# Nanobody swaps against a Synechocystis methyl-accepting chemotaxis protein

Target sequence: MGIAVWSEDLACGYELIDLQHQHLFSLINSLDESLQKPITREELSLLLADLLEYTGFHFRCEEELMWSLDYPHLFEHRTIHEKLTKQVMDLQFRLQHEESTLAVFFDVSSFLADWLRHHIQENDIKMIHFVRRVLKEKQEQGKQVQAIG

Starting nanobody, numbered sequentially rather than by an antibody scheme: QVQLVESGGGLVQAGDSLRLACAASGIDFIMFAMGWFRQAPGKEREYIARISFNGLNTYYADSVKGRYTISRDNAKNTAYLQMNSLKPEDTANYYCAATRPFSPSVRESYIQYWGQGTQVTVSS

All structures and binding effects here are computed; none were measured.

## Mutant 1

What follows from swapping the binder's D to P at position 28, F to N at 53 and S to Q at 103?

Prediction: Binding is expected to weaken, and the mutant cannot be placed reliably. In the starting design, D28 (CDR1) hydrogen-bonds to target H23, F53 (CDR2) packs against target E53 and Y54, and S103 (CDR3) only grazes the target. Losing the carboxylate or the ring could matter, but neither is tested alone.

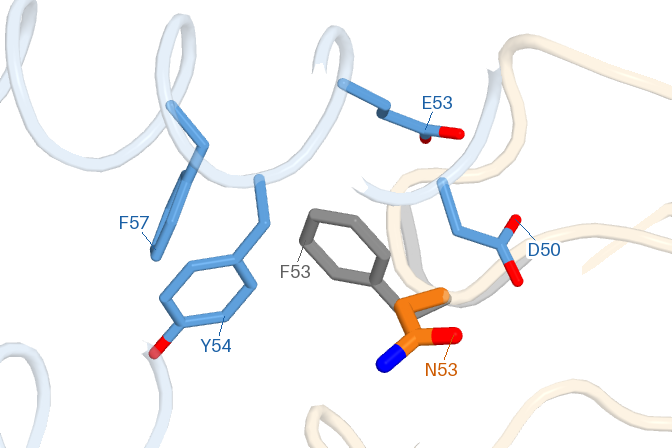
F to N at position 53, overlaid on the earlier pose near target D50, E53, Y54 and F57, with the old side chain gray, the new orange and target residues blue. The close-ups each come from a single predicted structure, whose polar contacts are dashed; a bond that most other predictions lack is treated as absent in the text.

## Mutant 2

How does N to L at position 57, in CDR2, fare?

Prediction: This mutant is less likely to bind, by the model, and its pose is uncertain. N57 hydrogen-bonds to target E53. Leucine's side chain cannot, which suggests this spot needs a polar group.

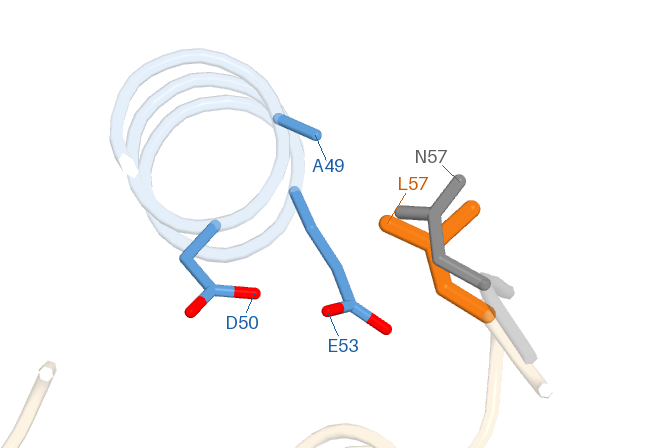
N to L at position 57, near target A49, D50 and E53.

## Mutant 3

What about N to D at position 57, P to R at 104 and R to Y at 107?

Prediction: The trio is expected to hurt, leaving no dependable pose. Aspartate would put negative charge near target E53. In CDR3, the swaps remove P104, which packs against target E43 and L47, and R107, which forms a salt bridge with E43. Any of these could contribute.

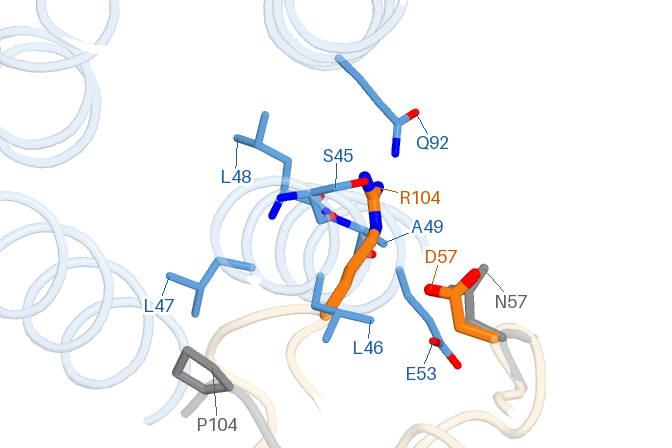
P to R at position 104 and N to D at 57, overlaid on the earlier pose near target L46, L47, A49 and E53.

## Mutant 4

What does R to I at position 107 do alone?

Prediction: Predicted binding is weaker, again without a reliable pose. Isoleucine cannot pair with target E43 as arginine does, so that salt bridge probably helps anchor CDR3.

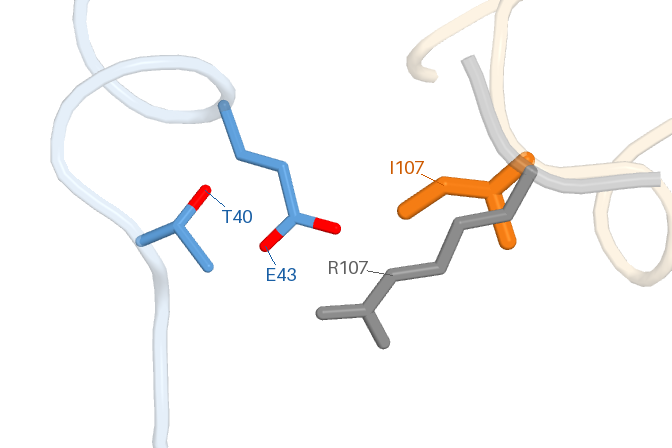
R to I at position 107, overlaid on the earlier pose near target T40 and E43.

## Mutant 5

What is the effect of L to E at position 56, in CDR2?

Prediction: The swap is predicted to strengthen binding, making this the running best. Like leucine, glutamate packs against target E53 and bonds to it through the backbone. It adds a salt bridge with target R60, which may offset the like charge of E53. Binder I30 also gains packing on target F57.

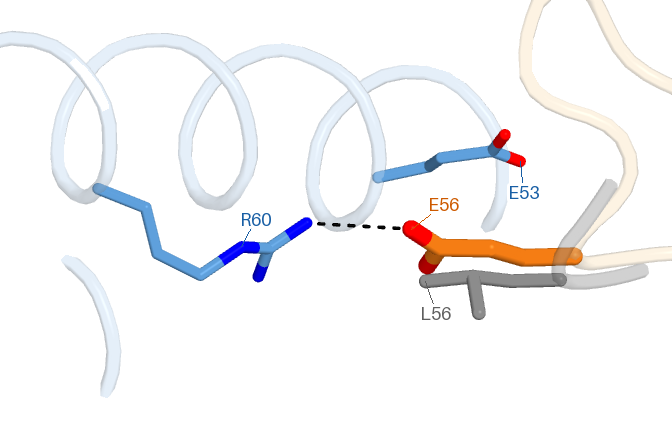
L to E at position 56, with target E53 and R60.

## Mutant 6

How do A to L at position 33, N to L at 54 and F to L at 102 play out?

Prediction: Together they are expected to help, and all carry forward. L54 keeps asparagine's contacts with target E53 and adds hydrophobic packing on target F57. In CDR3, F102 lay against target S26, L27 and Y54, whereas L102 meets target L27 and L47. L33, in CDR1, merely brushes target D50.

Binder N57 trades its bond to target E53 for bonds to D50 and the A49 backbone. Binder F53 gains a backbone bond to E53, while D28 loses target H23. Better hydrophobic fit is plausible, but no single swap can be credited.

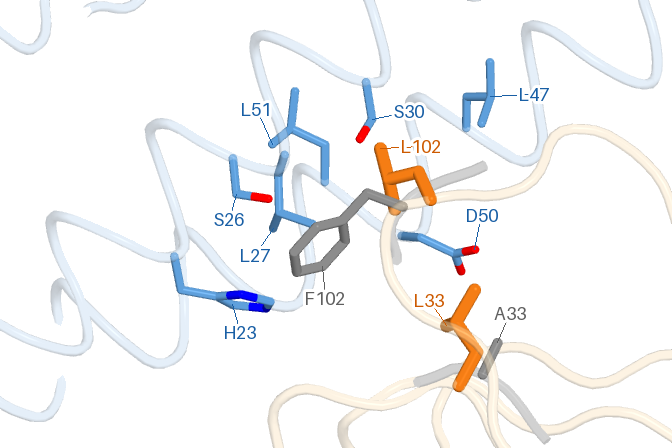
F to L at position 102 and A to L at 33, with target residues including L27, L47 and D50.

## Mutant 7

What happens with F to L at position 53, G to Y at 55 and S to G at 103?

Prediction: Predicted binding is much weaker. Positions 53 and 55 keep their backbone bonds to target E53, but leucine loses the ring's packing on target L27, D50 and Y54. Tyrosine adds no contact, and position 103 stays peripheral. Binder I30 and P104 also lose packing. The missing ring is a likely, though unproven, cause.

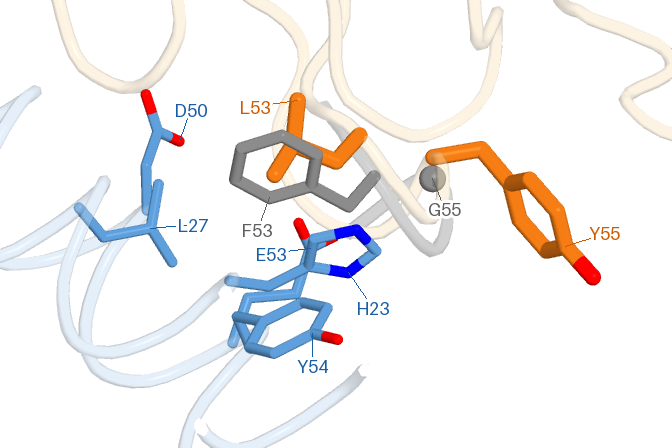
F to L at position 53 and G to Y at 55, near target L27, D50, E53 and Y54.

## Mutant 8

What comes of R to K at position 100 and P to G at 101, both in CDR3?

Prediction: This mutant is far more likely to bind, by the model, and becomes the running best. The swapped residues' contacts do not explain why: arginine's hydrogen bond to target H23 disappears, and both newcomers only skim the surface.

The loop may settle differently without proline. Binder D28 regains target H23, M31 packs on target L27 and Y59 on target L46, although binder F53 leaves target Y54 and P104 leaves target L47.

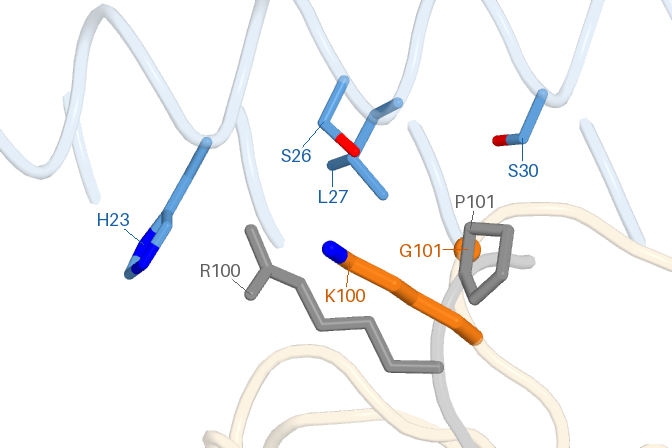
R to K at position 100 and P to G at 101, near target H23, S26, L27 and S30.

## Mutant 9

What if position 102 goes back from L to F?

Prediction: The reversal is expected to hurt. L102 packs among target L27, L31, L47, D50 and L51, with backbone bonds to target S30 and S34. Phenylalanine keeps all but L47, and binder Y110 loses its packing on target K37. A flat ring may fit this leucine-lined pocket less well.

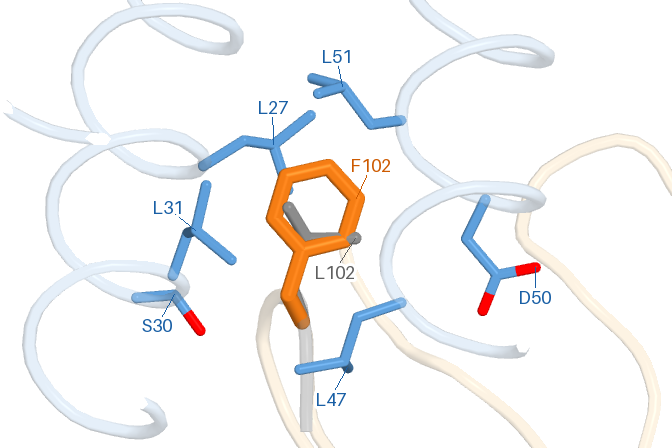
L to F at position 102, among target L27, L31, L47 and L51.

## Mutant 10

How does the model treat S to V at position 52, in CDR2?

Prediction: The swap is predicted to weaken binding sharply, and no trustworthy pose emerges. Serine hydrogen-bonds to target E53. Valine lacks the hydroxyl and may crowd a carboxylate that several CDR2 backbone groups also hold.

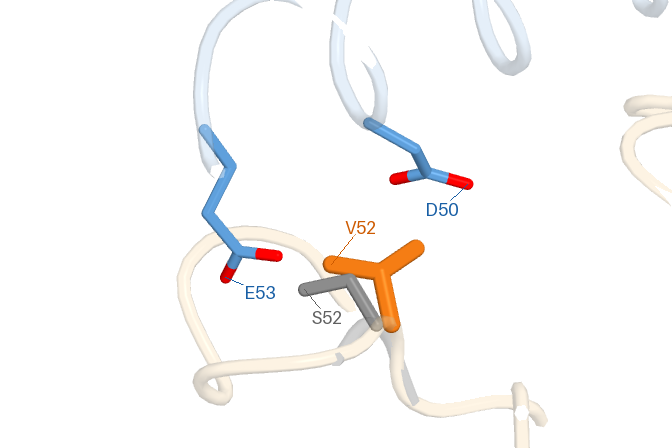
S to V at position 52, overlaid on the earlier pose near target D50 and E53.

## Mutant 11

What does L to I at position 102 change?

Prediction: Predicted binding is about the same, so the running best keeps leucine. Isoleucine loses packing on target D50 but retains the pocket's leucines and the backbone bonds. Either branched aliphatic side chain seems to suit.

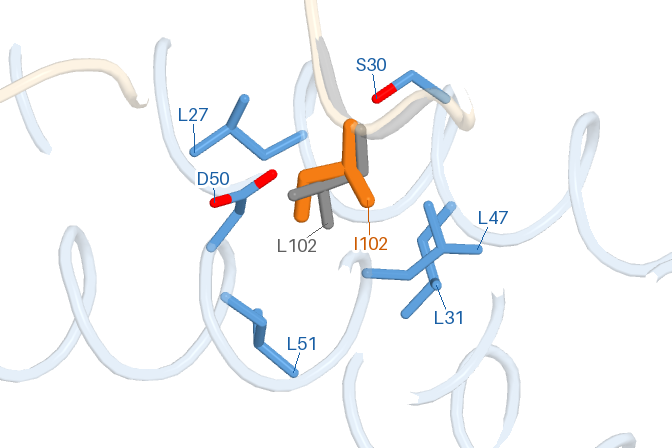
L to I at position 102, among target L27, L31, L47, D50 and L51.

## Mutant 12

And L to S at position 102?

Prediction: The mutant is less likely to bind, by the model. Serine keeps only the packing on target L27 and the backbone bond to S30, and binder D28, M31 and Y110 lose contacts too. It is probably too small and polar to fill the pocket.

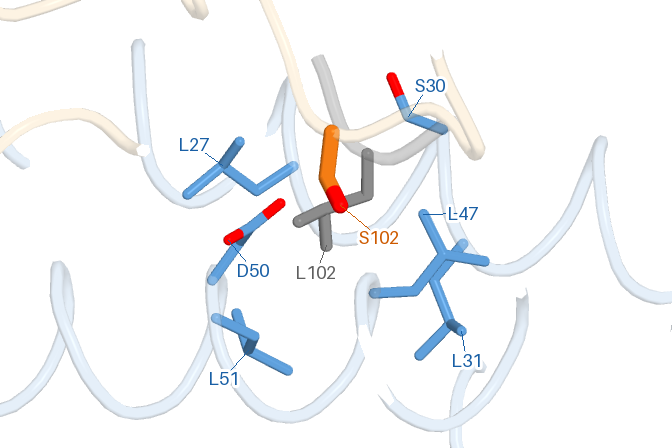
L to S at position 102, near target L27, S30, L31, L47 and L51.

## Mutant 13

What results from R to D at position 50 and Y to L at 110?

Prediction: The pair is expected to hurt badly. Binder R50 (CDR2) forms a salt bridge with target D50, and Y110 (CDR3) packs on target K37; neither replacement holds a steady contact. Reversing the charge beside an acid is a likely cost, though the two effects cannot be separated.

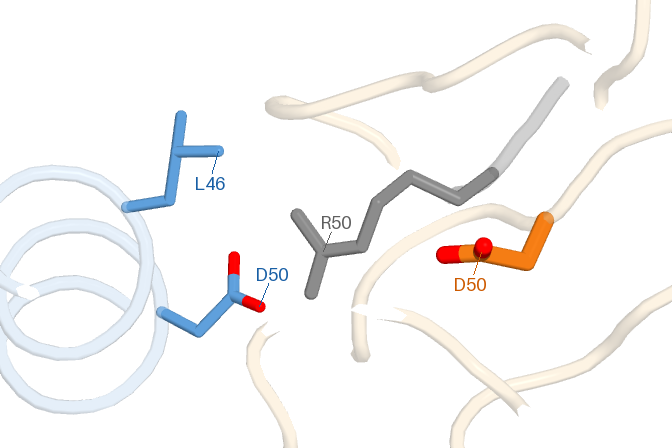
R to D at position 50, near target L46 and D50.

## Mutant 14

How do L to R at position 54 and P to Y at 104 fare?

Prediction: Binding is predicted to be far weaker. Arginine keeps leucine's contacts with target E53 and F57 but brings positive charge close to target R60. Tyrosine retains proline's packing on target E43, adds I39 and L47, and bonds to the P38 backbone. Repulsion may outweigh these gains, or tyrosine may strain the loop.

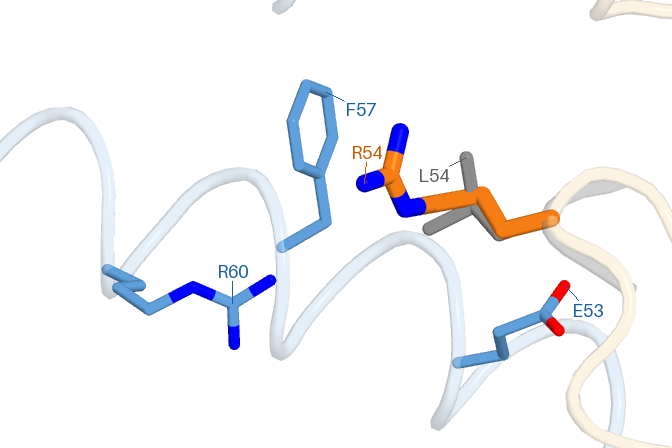
L to R at position 54, with target E53, F57 and R60.

## Mutant 15

What about E to S at position 56?

Prediction: Predicted binding is essentially unchanged, and glutamate stays. Serine gives up the salt bridge with target R60, but replaces the like-charge encounter with target E53 with a hydrogen bond. These effects may cancel, so the bridge appears dispensable.

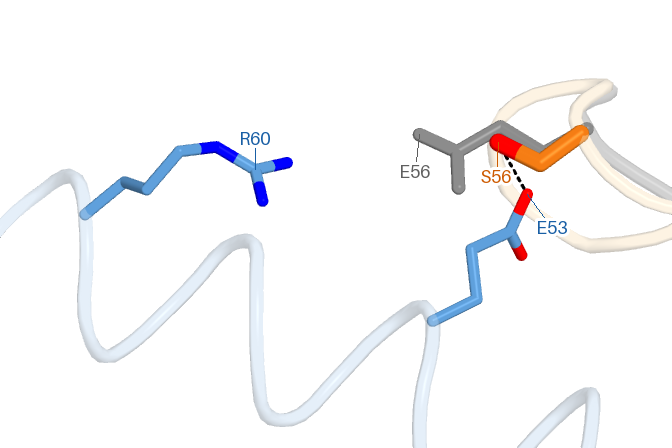
E to S at position 56, with target E53 and R60.

## What the target wants

The best design overall is mutant 8, which carries the swaps of mutants 5 and 6. It has a confidently modelled interface and is far more likely to bind than the start, by the model.

Final sequence: QVQLVESGGGLVQAGDSLRLACAASGIDFIMFLMGWFRQAPGKEREYIARISFLGENTYYADSVKGRYTISRDNAKNTAYLQMNSLKPEDTANYYCAATKGLSPSVRESYIQYWGQGTQVTVSS

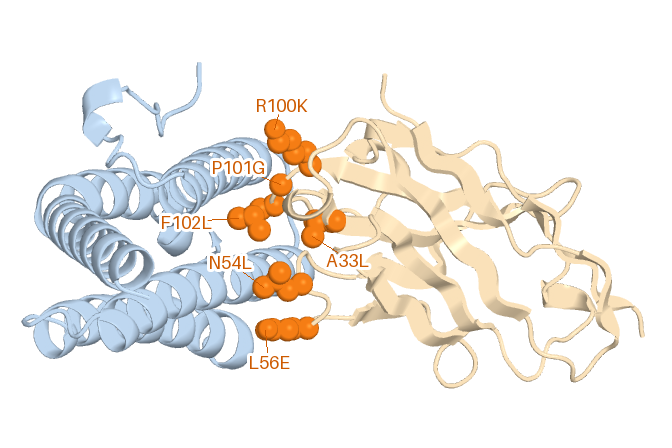
The final complex, with the target pale blue, the binder pale orange and side chains that differ from the start as orange spheres.

The predictions favor a CDR2 that wraps target E53 in backbone hydrogen bonds, supported by serine at binder position 52. They favor asparagine at 57, bonding to target D50 and A49, and a polar glutamate or serine at 56. In CDR3, position 102 suits leucine or isoleucine in the target's leucine-lined pocket, and 107 suits arginine opposite target E43.

Combined swaps lend less certain support to binder R50 opposite target D50, to F53 and L54 for hydrophobic packing, and to K100 with G101.

The predictions argue against hydrophobic replacements for the polar residues at binder positions 52, 57 and 107, and against phenylalanine or serine at 102. More tentatively, they disfavor placing like charges near target D50 or R60.